Scientist: What surface of the target does this antibody Fv cover?

Colleague: A mostly helical patch on a Myb-like domain-containing protein from Hepatospora eriocheir. Two adjacent glutamates and an asparagine lie beside a stretch of aliphatic and aromatic side chains. All structures and outcomes here are computed, with no experiment to confirm them.

Scientist: The target sequence is: MLREIINKLVNKYGITNWNKISIILNRKYNINITSKECKEVYDNKEYISIDVNLLLNIYEEYPNQWNTISDVISKFYNKKVTNKNCYKEYLKIIRDLSKVK

The starting binder is: VH: EVQLQESGPSLVKPSQTLSLTCSVTGDSVTSYRRSWIRKFPGNKLEYMGYIKYDGDIFYHPSLKSRISITRDTSKNQYYLQLNSVTTEDTATYYCASILVSVWGAGTTVTVSS VL: DIVLTQSPATLSVTPGDSVSLSCRASQSVSFFLHWYQQKSHESPRLLIKYAKLLESGIPSRFSGSGSGTDFTLSINSVETEDFGMYFCQQSLNDLWTFGGGTKLEIK

I'll mark binder residues HC or LC for heavy or light chain and leave target residues unprefixed, numbering sequentially along each chain. The first step is HC R33→K + LC F31→S. The arginine, in CDR-H1, forms salt bridges with E60 and E61, and the phenylalanine, in CDR-L1, rests against F76. What happens?

Colleague: The variant is predicted to bind worse, so the start remains the running best. Lysine keeps both bridges and serine still touches F76, but LC D94 now sits near the similarly charged E60. That repulsion or the lost aromatic surface could be responsible.

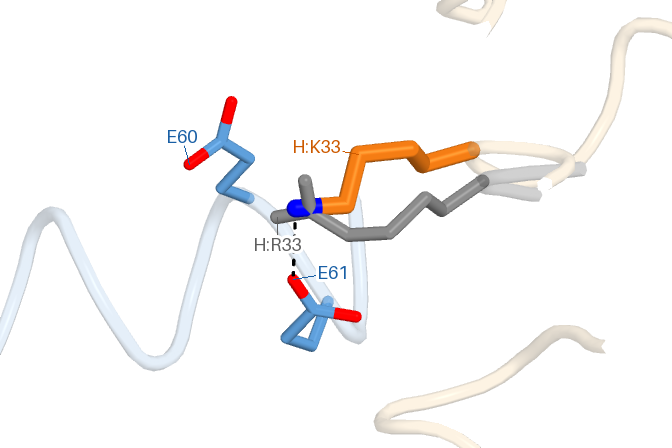
HC R33→K beside target E60 and E61, with the old side chain gray, the new one orange and target residues blue. In every panel, a dashed line is a polar contact in that particular model; only those that persist from model to model count as bonds in the text.

Scientist: Next is LC Y50→F + LC L92→M. The CDR-L2 tyrosine lies against I58, Y62 and V72, while the CDR-L3 leucine grazes N57.

Colleague: This pair is predicted to destabilize the complex. Phenylalanine keeps I58 and V72 but loses Y62, methionine finds no lasting contact, and the backbone hydrogen bond from LC S91 to N57 disappears. Those losses may explain it, though neither substitution can be singled out.

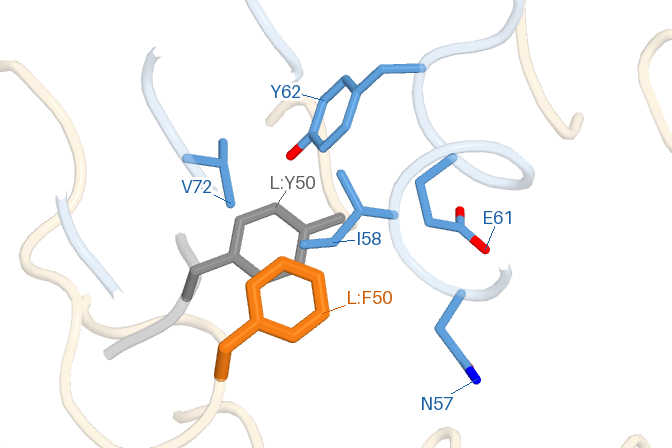
LC Y50→F with target N57, I58, E61, Y62 and V72.

Scientist: What about HC L99→Y? This CDR-H3 leucine contacts E61, and its backbone hydrogen-bonds to Y62.

Colleague: Predicted binding is far worse, and the binder can no longer be placed reliably. The larger, stiffer ring may not fit where the backbone approaches the target so closely.

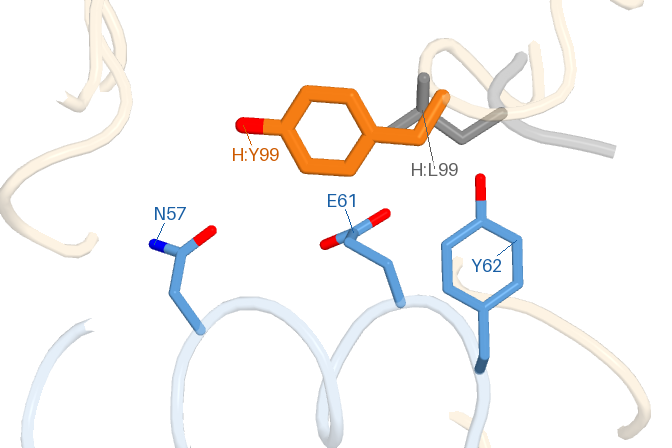
HC L99→Y with target N57, E61 and Y62.

Scientist: Then HC Y53→M + LC F31→Q. The CDR-H2 tyrosine leans on E60 and P63, and the phenylalanine on F76.

Colleague: Together they are predicted to destabilize the complex greatly. No dependable arrangement emerges, so contacts can't explain it. Removing a ring from each chain may cost too much packing.

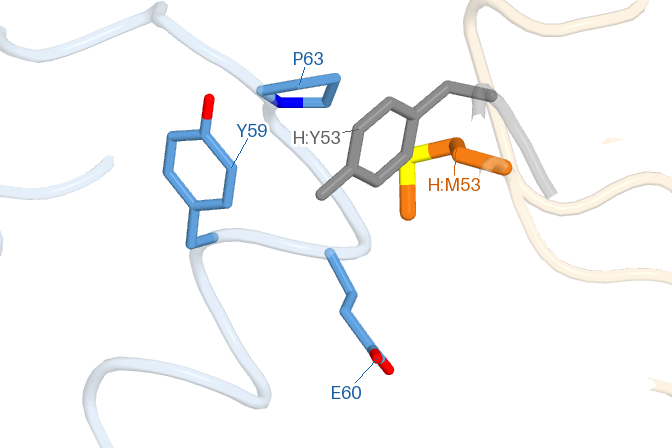
HC Y53→M with target Y59, E60 and P63.

Scientist: And HC Y53→T + LC Y50→D? That replaces the same heavy-chain tyrosine, plus the one covering I58, Y62 and V72.

Colleague: It is predicted to bind far worse, with the docking left uncertain. Aspartate would bring a charge to a largely nonpolar patch, a plausible cost, but the threonine could contribute too.

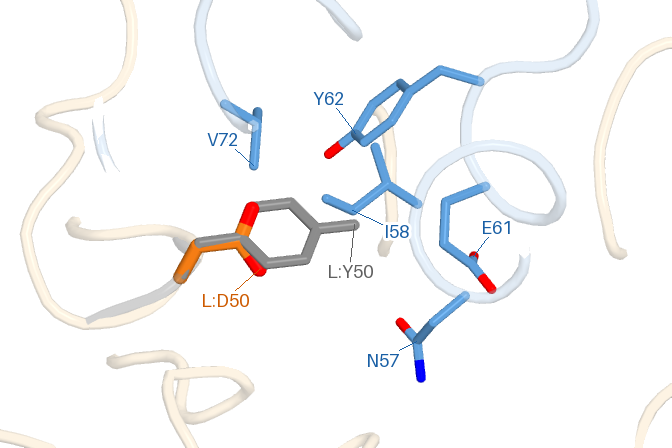
LC Y50→D overlaid on the earlier design's pose, with target N57, I58, E61, Y62 and V72.

Scientist: Now LC L92→Y + LC W96→K, both in CDR-L3. The leucine brushes N57, and the tryptophan sits against E61.

Colleague: This step is predicted to stabilize the complex, and both substitutions enter the running best. The contacts don't show why: tyrosine only skims N57, and lysine has no consistent partner. A positive charge near the glutamates might help, but neither change is tested alone.

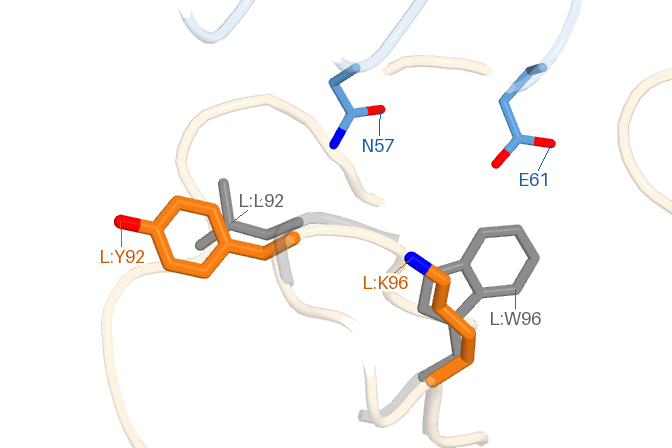
LC L92→Y + LC W96→K with target N57 and E61.

Scientist: On that background, what does HC S31→I + HC Y32→T do? In CDR-H1, the serine just reaches P63 and the tyrosine now rests on Y62.

Colleague: The prediction is much worse binding. The binder docks differently, with isoleucine against F76 and threonine holding no stable contact. Perhaps the ring on Y62 helps position this loop, or the bulkier isoleucine favors another site.

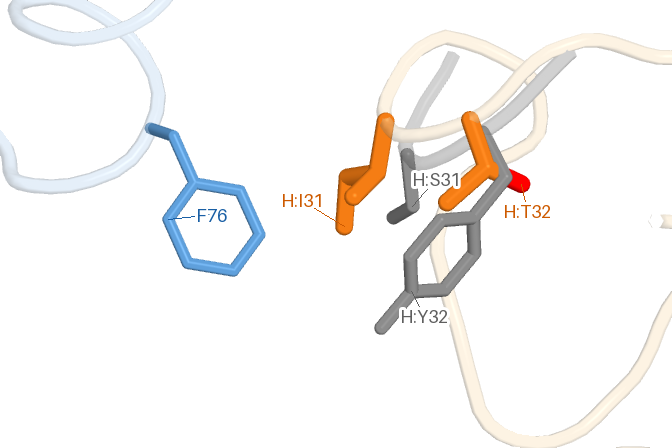
HC S31→I + HC Y32→T with target F76, the old binder overlaid on the new pose.

Scientist: Next comes LC S91→N alone. This CDR-L3 serine hydrogen-bonds to N57 through its backbone.

Colleague: Asparagine is predicted to bind far better and joins the running best. The backbone bond stays, and the side chain adds hydrogen bonds to N57 and E61. LC Y50 also gains packing and a hydrogen bond with N57, and LC F32 reaches N53, though HC K52 loses its packing against E60. The longer amide, which can both donate and accept hydrogen bonds, probably ties this polar region together.

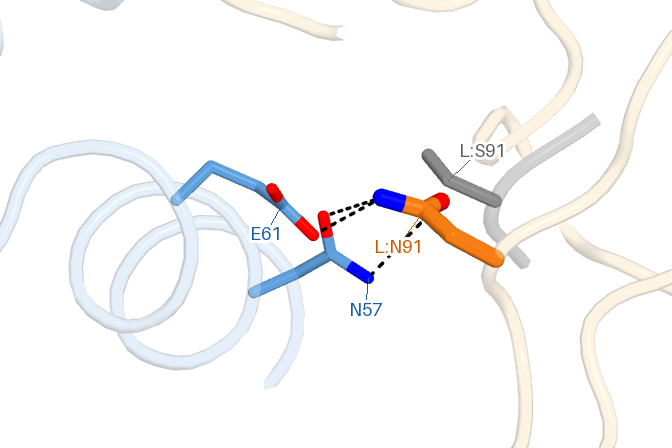
LC S91→N with target N57 and E61.

Scientist: How does HC R33→D fare, at the arginine that pairs with E60 and E61?

Colleague: It is predicted to destabilize the complex severely, leaving no trustworthy pose. An acid facing two glutamates probably turns attraction into repulsion.

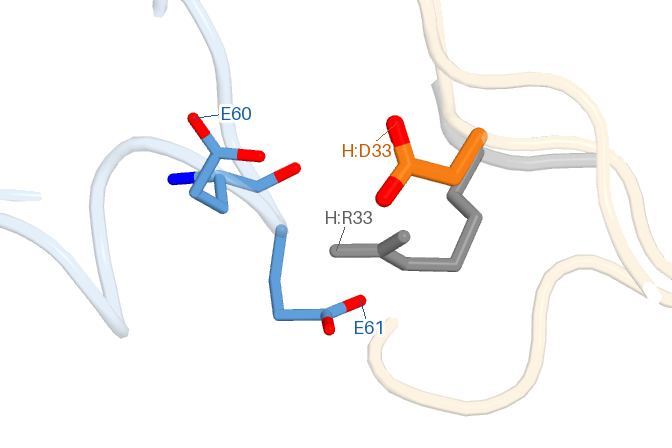
HC R33→D overlaid on the earlier design's pose, with target E60 and E61.

Scientist: Take HC S31→R + LC Y50→S. The serine lightly touches P63. The tyrosine now hydrogen-bonds to N57 and lies against it, I58, V72 and F76.

Colleague: That variant is predicted to bind far worse than the running best, and its placement is unresolved. Serine keeps a hydroxyl but probably can't span the tyrosine's patch. The arginine's share is unknown.

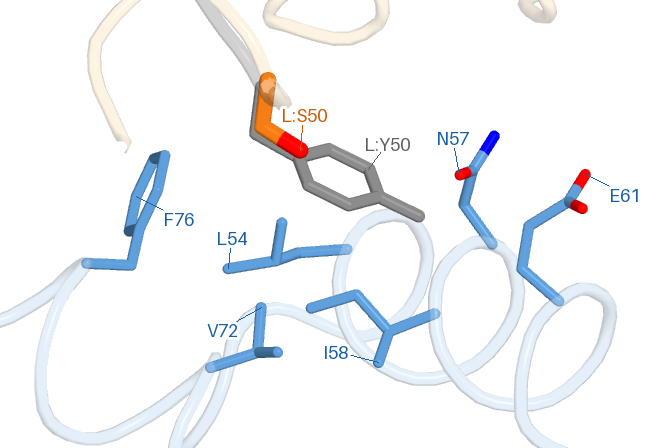
LC Y50→S overlaid on the earlier design's pose, with target residues including N57, I58, V72 and F76.

Scientist: What of HC Y32→R + HC R33→E? The tyrosine contacts Y62 and Q65, and the arginine bridges both glutamates.

Colleague: A large destabilization is predicted. The new arginine hydrogen-bonds to the backbone of E61, while the new glutamate sits close to E60. HC L99 loses its bond to Y62, and LC Y50 and LC L53 leave V72, despite some new packing elsewhere. Moving the positive charge one position along apparently can't offset an acid at HC 33.

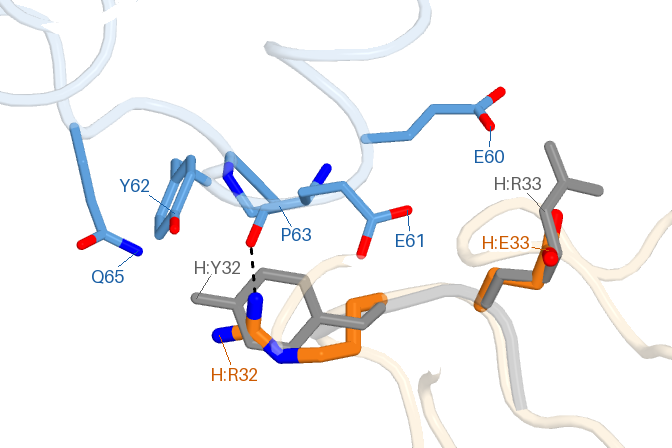
HC Y32→R + HC R33→E with target E60, E61, Y62, P63 and Q65, the old binder overlaid on the new pose.

Scientist: And HC Y53→A? In the running best, that ring meets Y59 and P63.

Colleague: Predicted binding is essentially unchanged, and the running best keeps tyrosine. Alanine still touches P63, so the contact with Y59 seems dispensable. This hints that the light-chain substitutions drove the earlier losses involving HC Y53, though the replacements and background differed.

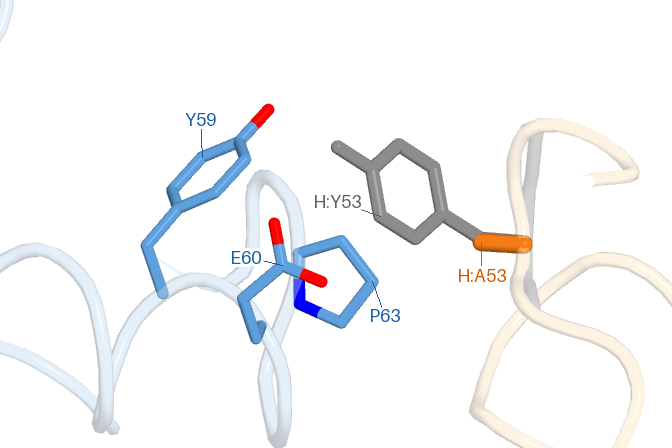
HC Y53→A with target Y59, E60 and P63.

Scientist: Then LC F32→L, in CDR-L1, where the ring lies across N53, L54 and N57.

Colleague: Leucine is predicted to bind worse. It retains only N57, and the side chains of LC Y50 and LC N91 lose their hydrogen bonds to that residue. New contacts from HC Y32 to Q65 and LC Y50 to L54 don't appear to compensate. The broad ring may support the network around N57.

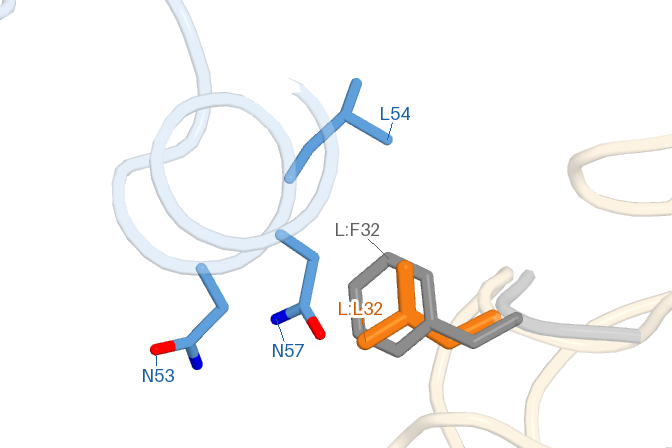
LC F32→L with target N53, L54 and N57.

Scientist: What does LC Y50→T do alone, at the tyrosine that bonds to N57 and covers I58, V72 and F76?

Colleague: It is predicted to destabilize the complex sharply. The binder adopts another pose, with threonine against L56. A short side chain probably can't cover the nonpolar patch and reach N57 as well. Every replacement here accompanies a loss, the mildest being the pair that keeps a ring.

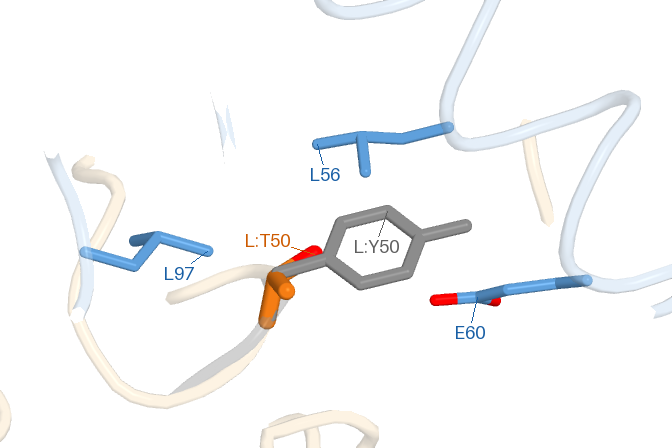
LC Y50→T with target L56, E60 and L97, the old binder overlaid on the new pose.

Scientist: Consider HC R33→K + HC L99→R. The arginine pairs with E60 and E61, and the leucine touches E61 while its backbone bonds to Y62.

Colleague: The combination is predicted to bind worse. Lysine keeps both bridges, and the new arginine keeps the leucine's contacts while adding packing against Y62. At E60, LC K96 gains a salt bridge, HC K52 trades its bridge for packing, and the acidic LC D94 comes close. That approach appears in both steps with lysine at HC 33, suggesting arginine organizes these charges better, though neither step isolates it.

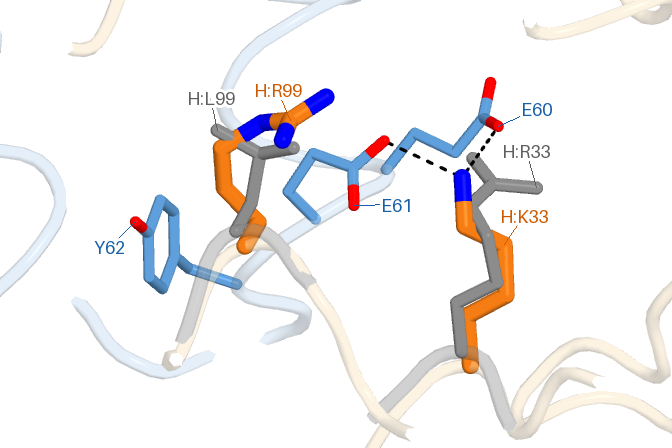
HC R33→K + HC L99→R with target E60, E61 and Y62.

Scientist: Which design comes out best overall?

Colleague: The one carrying LC S91→N + LC L92→Y + LC W96→K. It is predicted to bind far better than the start, with a confidently modelled interface.

Its sequence is: VH: EVQLQESGPSLVKPSQTLSLTCSVTGDSVTSYRRSWIRKFPGNKLEYMGYIKYDGDIFYHPSLKSRISITRDTSKNQYYLQLNSVTTEDTATYYCASILVSVWGAGTTVTVSS VL: DIVLTQSPATLSVTPGDSVSLSCRASQSVSFFLHWYQQKSHESPRLLIKYAKLLESGIPSRFSGSGSGTDFTLSINSVETEDFGMYFCQQNYNDLKTFGGGTKLEIK

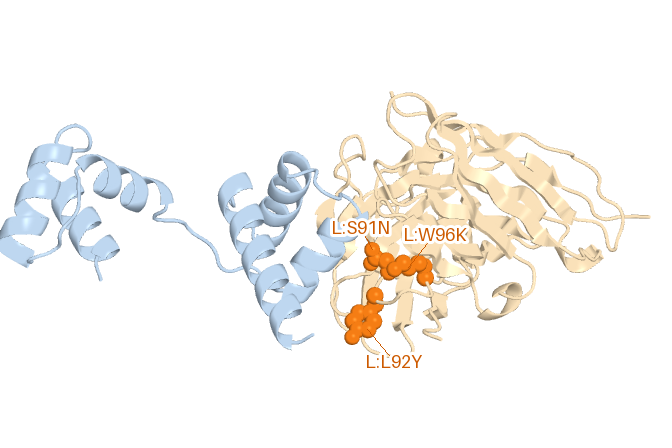
The whole final complex, with the target pale blue, the binder pale orange and side chains that differ from the start as orange spheres.

Scientist: So what does this target want from a binder?

Colleague: The predictions favor an amide at LC 91 linking N57 and E61, supported by phenylalanine at LC 32 and by tyrosine at LC 50, which bonds to N57 while covering I58, V72 and F76. They favor positive charge facing E60 and E61, supplied by HC R33 and HC K52. Around Y62, they support keeping leucine at HC 99 and probably tyrosine at HC 32. LC Y92 and LC K96 are favored as a pair, while HC 53 tolerates alanine.

They argue against an acid at HC 33, a bulky ring at HC 99 and a short polar side chain at LC 50. Even a conservative swap such as leucine at LC 32 is predicted to weaken binding, so the aromatic rings around N57 are worth keeping.